# Minibinder design against a DUF1871 domain-containing protein

The target is a DUF1871 domain-containing protein from Bacillaceae.

Target sequence: METKKACNVVKKHIDEWDAMNLLAGGAPLDEYDIETKQIVEALPEIKHFSELAEKIKEIFDNMFDEEHNNDDCLHVAHCIWMELRREEDSVFFSE

Starting binder: PSELERLEERILRRAVARVVGRRFSPEEAEFLLRNGVDVGLLYEKYPDDFERSIENTARKILQ

Modelled complex:
């Protein structure tokens, strides 16, 4: 999967999650792009969505100096993971 | 706005979000973020009690 497609998938789910209510509160649409970039950069090292959830929590806890809910991070990570794997399966099945 | 000004706005916006997110529901936090705890004024007036001043102002807004 292209890095640009991965970034679009991650951004969509991170922004939809809106962990800090910043987008709902009127923040610019690029508010979470720093965190999105860090998540995308970590993707090559991640082998399971549970590891993605841990990485998302680590990034958000550090960037916002606040503990984020484990179940929320698991849900967002699962959504990202399933969409990324769906894209890979679609290309793979079209051989 | 300059890159520095956008960064400063983000830092202040995130400080308010952290304080209100700890103390209020998501719906209340959204309202408070949109309807303006003036963080610049609060930091100027209450630099030693900045987070408490955000909370106090937010509670007044919601009353």
């Amino acid at each position: 999967m292209e890095t640009k497609k991965a970034c679009n998938v991650v951004k969509k789910h991170i922004d939809e999650w809106d962990a800090m209510n910043l987008l709902a509160g009127g923040a610019p649409l690029d508010e979470y792009d720093i965190e999105t970039k860090q998540i995308v950069e970590a993707l090559p090292e991640i082998k399971h969505f549970s590891e993605l959830a841990e990485k998302i929590k680590e990034i958000f806890d550090n960037m916002f100096d606040e503990e984020h809910n484990n179940d929320d991070c698991l849900h967002v990570a699962h959504c990202i993971w399933m969409e990324l794997r769906r894209e890979e399966d679609s290309v793979f099945f079209s051989e | 706005p300059s890159e520095l000004e956008r960064l400063e706005e983000r830092i202040l916006r995130r400080a308010v979000a952290r304080v209100v997110g700890r103390r209020f529901s998501p719906e209340e936090a959204e309202f408070l973020l949109r309807n303006g705890v003036d963080v610049g004024l609060l930091y100027e007036k209450y630099p030693d009690d900045f987070e408490r001043s955000i909370e106090n102002t937010a509670r007044k807004i919601l009353q």

All structures and binding outcomes here are computed predictions, not experimental measurements.

## Binder helix 2 and the target's N21–G25 stretch

The first mutant carries R34Q in binder helix 2, where R34 hydrogen-bonds to the backbone of target A24 and rests against G25. Once this swap is in the sequence, predicted affinity is lower. The mutant cannot be reliably placed on the target, perhaps because glutamine lacks arginine's reach and charge. The starting binder remains the best design so far.

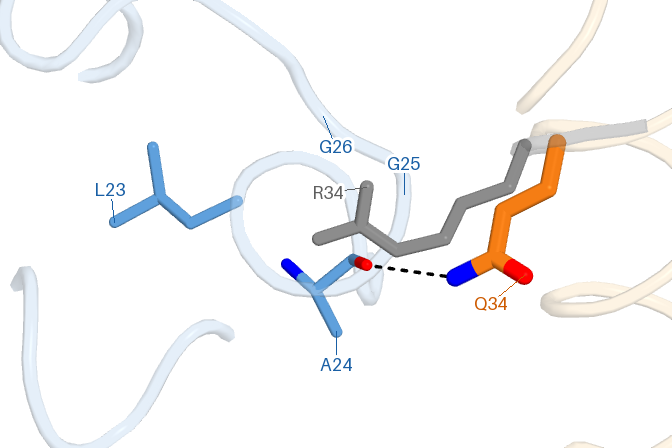
R34Q near target A24 and G25, with the old side chain in gray, the new one in orange and target residues in blue. Dashes in these pictures mark polar contacts in a single prediction; the text goes by what most predictions agree on, which may be fewer bonds.

E30M replaces a helix 2 glutamate that lies against target A24. Engineered into the starting binder, it greatly tightens predicted binding and is carried forward. M30 only grazes target N21, while binder R18 gains a hydrogen bond to the backbone of target F64, and binder R34 trades its hydrogen bond to target A24 for packing. The methionine's own contact explains little, so the gain may come from adjustments elsewhere.

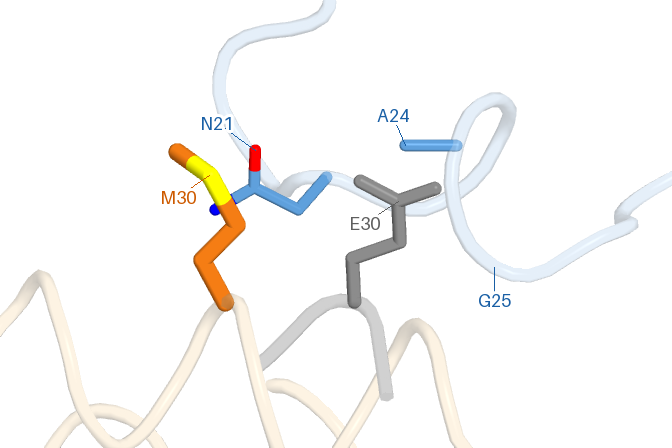
E30M beside target N21, A24 and G25.

## Binder helices 1 and 4 and the target's acidic patches

R10N/R18A/L33A/I61V alters binder R10, salt-bridged to target D30 and E31, and binder R18, which engages target F64, D65 and E66. It also shortens binder L33, which brushes target M20, N21 and G25, and binder I61, which meets target I34. This mutant is predicted to be a far weaker binder than the best design so far. No dependable complex emerges. Lost charge pairing and reduced packing could both contribute, but no single swap can be blamed.

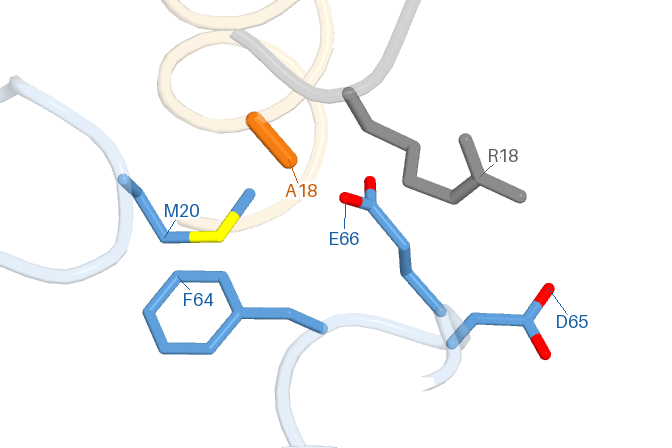
R18A with target M20, F64, D65 and E66.

R14I/R18I/M30I/N56H replaces binder R14, which pairs with target E31 and E35, and binder R18, which pairs with target E66. Binder M30 and N56 lightly touch target N21 and D65, respectively. The predicted consequence is weakened binding. Both new helix 1 isoleucines keep contact with target F64, binder I30 meets target N21, and binder H56 hydrogen-bonds to the backbone of target N62 and M63. These contacts apparently do not make up for the lost salt bridges.

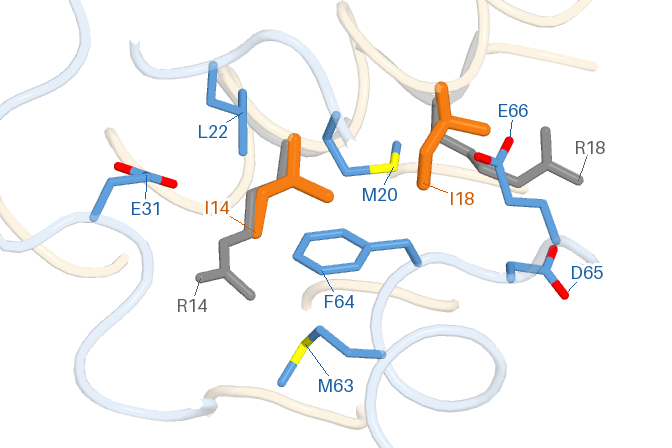
R14I and R18I among target E31, F64, D65 and E66.

R10K keeps the positive charge of binder R10, which bridges target D30 and E31 and hydrogen-bonds to the D30 backbone. Against the best design so far, it is predicted to leave a much poorer binder. The binder shifts on the target, and K10 finds no lasting partner. In this sequence, lysine's single amino group may be unable to replace the several bonds of arginine's broad guanidinium group.

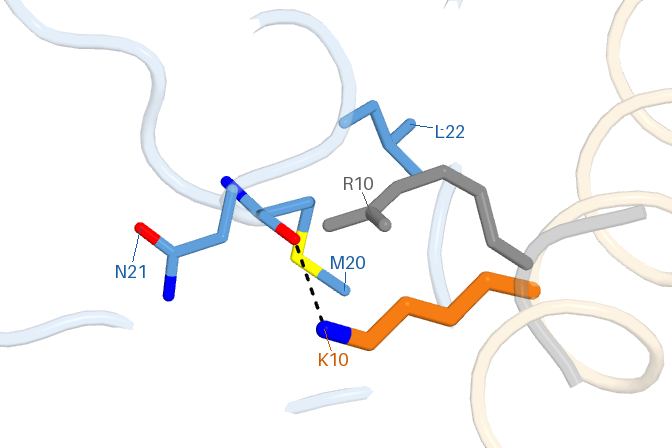
R10K with the two binders superimposed, showing target M20, N21 and L22.

R14A trims the helix 1 arginine that pairs with target E31 and E35, bonds to the E31 backbone and leans on F64. For this mutant, modelled association is strongly disfavored relative to the best design so far. Its position on the target becomes uncertain, which suggests that R14 is an anchor supplying both charge and packing.

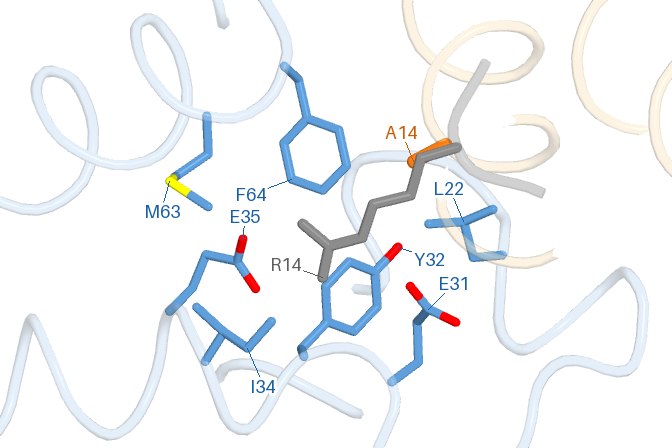
R14A overlaid on the earlier complex, near target E31, E35 and F64.

A17G removes a helix 1 methyl group in light contact with target M20 and L22. With glycine in the sequence, affinity is expected to be much lower. G17 makes no consistent contact, and binder R10 loses its salt bridge to target E31. Glycine probably loosens the helix that carries the charged side chains, as well as giving up a small hydrophobic contact.

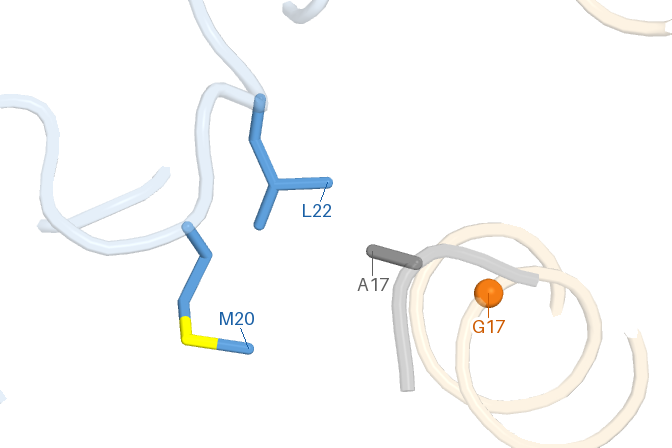
A17G facing target M20 and L22.

R10Y puts an aromatic ring in place of the binder arginine that bridges target D30 and E31. Built into the best design so far, it greatly loosens predicted binding. The complex has no well-defined arrangement, plausibly because neutral tyrosine cannot form salt bridges with the two carboxylates.

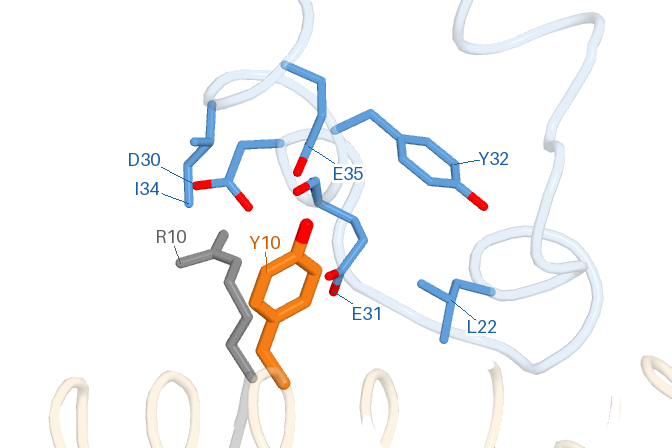
R10Y overlaid on the earlier complex, near target D30, E31 and I34.

K60R changes a helix 4 lysine that hydrogen-bonds to the backbone of target N62 and lies against N62 and M63. The mutant is computed to be a far weaker candidate than the best design so far. No reliable binding position is found. Since the charge is unchanged, this site may depend on lysine's slimmer shape or its bonding geometry.

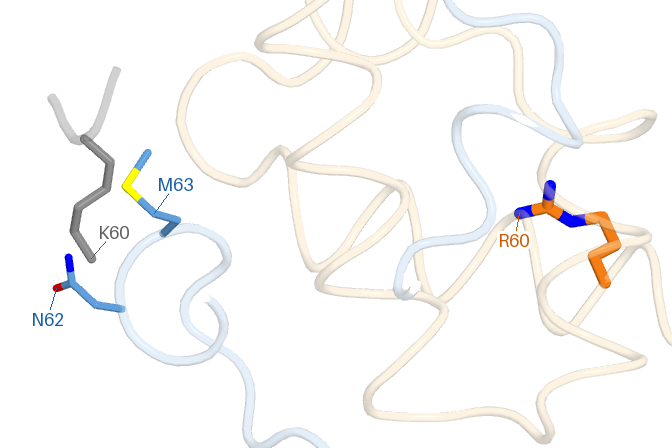
K60R overlaid on the earlier complex, beside target N62 and M63.

R10T sets a short, branched residue where the binder's arginine reaches target D30 and E31. The expected consequence is sharply weakened binding. How this mutant would dock is unclear. Threonine lacks both length and charge, and its modest helix propensity may add to the cost.

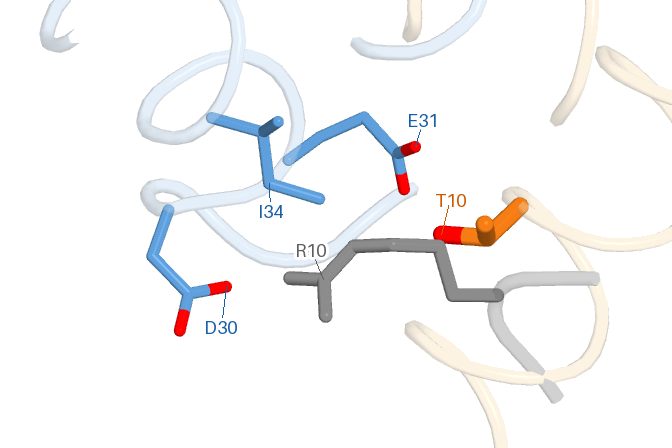
R10T overlaid on the earlier complex, near target D30, E31 and I34.

R18Q neutralizes the helix 1 arginine that bonds to the backbone of target F64 and D65 and pairs with E66. It is predicted to leave binding about level with the best design so far, and it is not carried forward. Q18 retains only packing against target F64, while binder R34 picks up contact with target N21. The polar bonds of R18 thus seem to add little, perhaps because water competes for them.

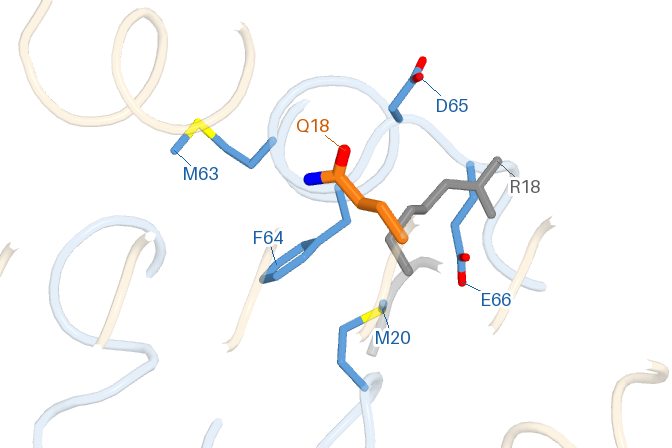
R18Q beside target F64, D65 and E66.

R10A cuts the binder's partner for target D30 and E31 down to a methyl group. Computed association is heavily disfavored relative to the best design so far. The mutant settles into no trustworthy orientation. Alanine suits helices well, so the loss more likely reflects missing side-chain interactions than a weakened helix.

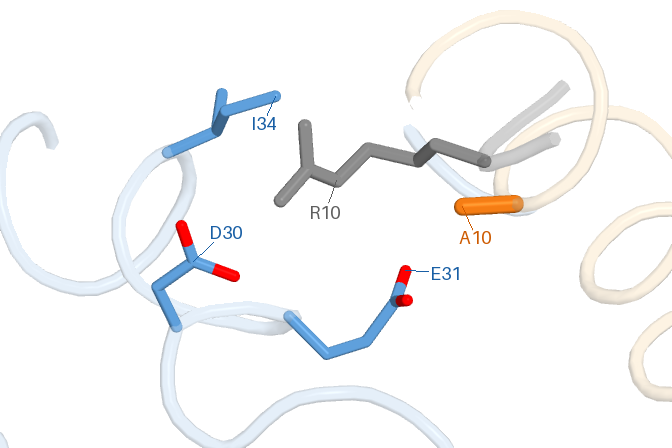
R10A overlaid on the earlier complex, near target D30, E31 and I34.

## Binder helices 1 and 2 along target A19–E35

R10E/R14N/M30E/R34V replaces the two binder arginines that engage target D30, E31 and E35, along with binder M30 and R34, which touch target N21 and A24, respectively. Once these swaps are in, predicted affinity is far lower. No credible bound arrangement results. Repulsion between binder E10 and the acidic patch is plausible, though its effect cannot be separated from the other swaps.

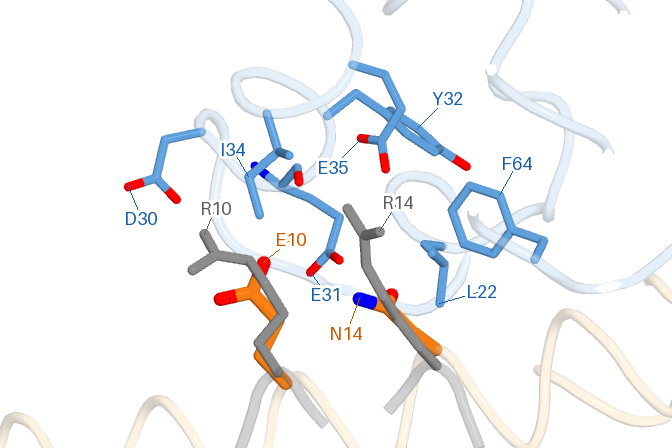
R14N and R10E overlaid on the earlier complex, near target D30, E31, E35 and F64.

G21R adds a long side chain to helix 1, where glycine has no regular contact with the target. Introduced into the best design so far, it tightens predicted binding and is kept alongside E30M. Binder R21 hydrogen-bonds to the backbone of target A19, lies against M20 and forms a salt bridge with E66. The gain probably comes from extending the interface at an unused position, and replacing glycine may also steady the helix.

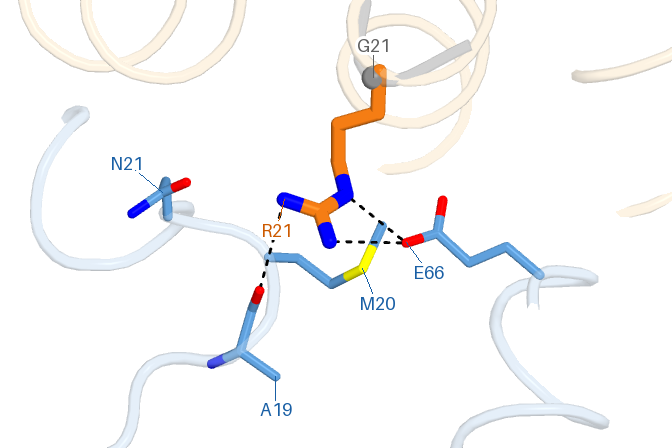
G21R with target A19, M20, N21 and E66.

R10Y/R13S/R14H/R34Y replaces three helix 1 arginines that all pair with target E31, among them binder R13, which also rests on target A27 and P28. It further changes binder R34, next to target A24. This mutant is predicted to be a much weaker binder than the best design so far. Its placement is doubtful, probably because so much positive charge is withdrawn from the acidic patch at once.

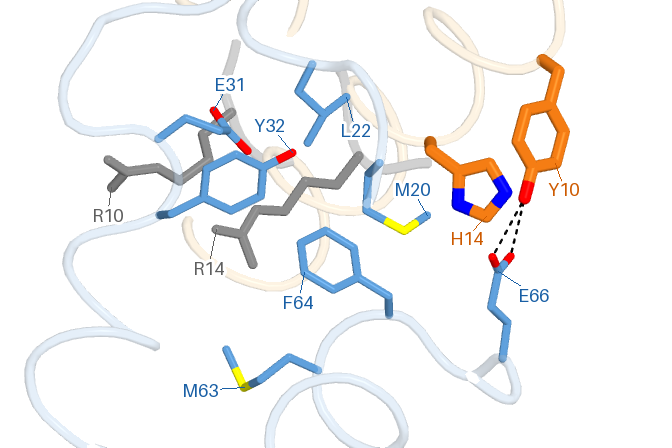
R14H and R10Y, shown with target L22, E31, Y32 and F64.

R10K/R21H/M30E/P47R alters binder R10, paired with target D30 and E31, and binder R21, which contacts target A19, M20 and E66. Binder M30 skims target N21, and binder P47 in helix 4 has no stable target contact. The predicted consequence is strengthened binding, and all four swaps are carried forward.

Binder K10 forms a salt bridge and a backbone hydrogen bond with target E31. Binder H21 rests on target M20 and hydrogen-bonds to its backbone and to target N21. Binder E30 also meets target N21, while R47 stays off the interface. Elsewhere, binder A17 settles against target L22, and binder R18 pairs with target D65. R10K alone is very costly in the earlier design, and M30E undoes a favorable swap, so their effects seem to depend on the surrounding sequence. No mutant isolates the source of the gain.

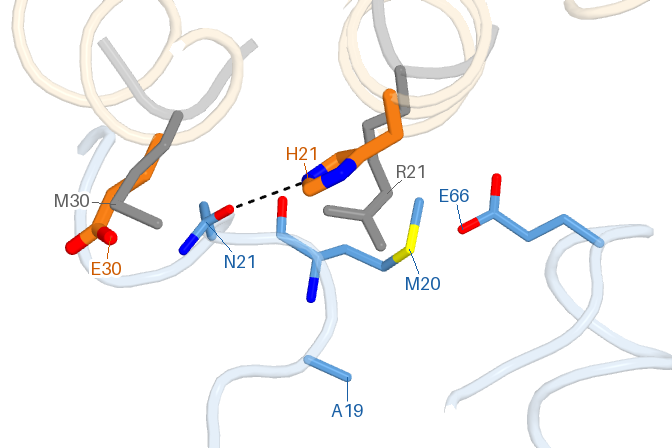
R21H and M30E near target A19, M20, N21 and E66.

E9M/K10R/H21K/E30F changes binder E9, which has no persistent target contact, and binder K10, paired with target E31. It also replaces binder H21, bonded to target M20 and N21, and binder E30, which lies against that same N21. Against the best design so far, it is predicted to give a poorer binder and is set aside. Binder R10 bridges target D30 and E31 again, K21 pairs with target E66, F30 meets target N21, and M9 stays clear. Losing the histidine's hydrogen bonds and the packing of binder A17 against target L22 may outweigh the added salt bridges.

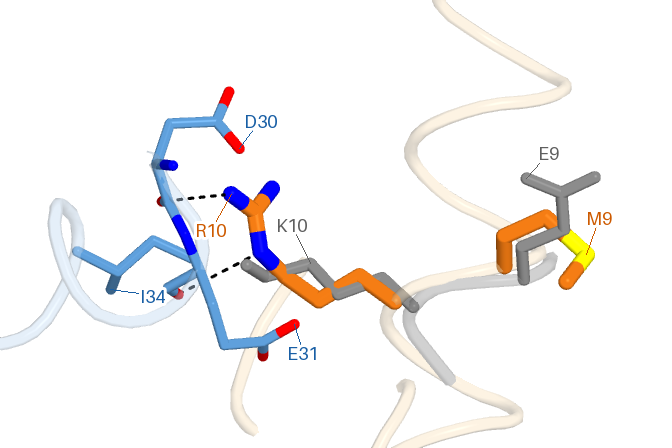
K10R and E9M, shown with target D30, E31 and I34.

## The whole interface

The overall best design is the R10K/R21H/M30E/P47R mutant. Because position 30 returns to glutamate, it differs from the start only by R10K/G21H/P47R. It is predicted to bind far better than the starting binder, and its interface is modelled with confidence.

Final binder: PSELERLEEKILRRAVARVVHRRFSPEEAEFLLRNGVDVGLLYEKYRDDFERSIENTARKILQ

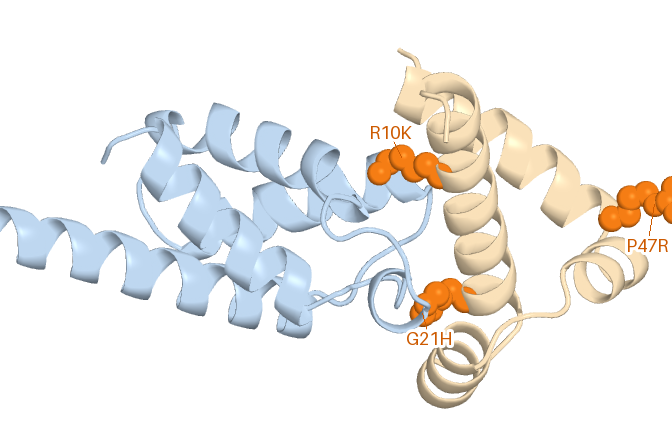
The final complex, with the target in pale blue, the binder in pale orange and side chains that differ from the start as orange spheres.

The predictions favor long, positive side chains on binder helix 1 facing target D30, E31 and E35. That means arginine at 14, supported by R13, and arginine or lysine at 10, although lysine is tolerated only in the company of other swaps. Binder position 18 accepts glutamine as well as arginine, both resting against target F64.

Near target M20, N21 and L22, the predictions favor alanine over glycine at binder position 17, and a residue at 21 that both packs and hydrogen-bonds to the target backbone, as arginine and histidine do. Binder position 30 can hold methionine or glutamate, depending on the other swaps, and joins L33 beside target N21. On helix 4, binder K60 engages target N62 and M63, and binder I61 covers target I34.

The predictions argue against neutral or acidic residues at binder positions 10 and 14, glycine at 17, arginine at 60 and, at least in the starting sequence, glutamine at 34. Even a swap that preserves charge needs checking in the sequence where it will be used.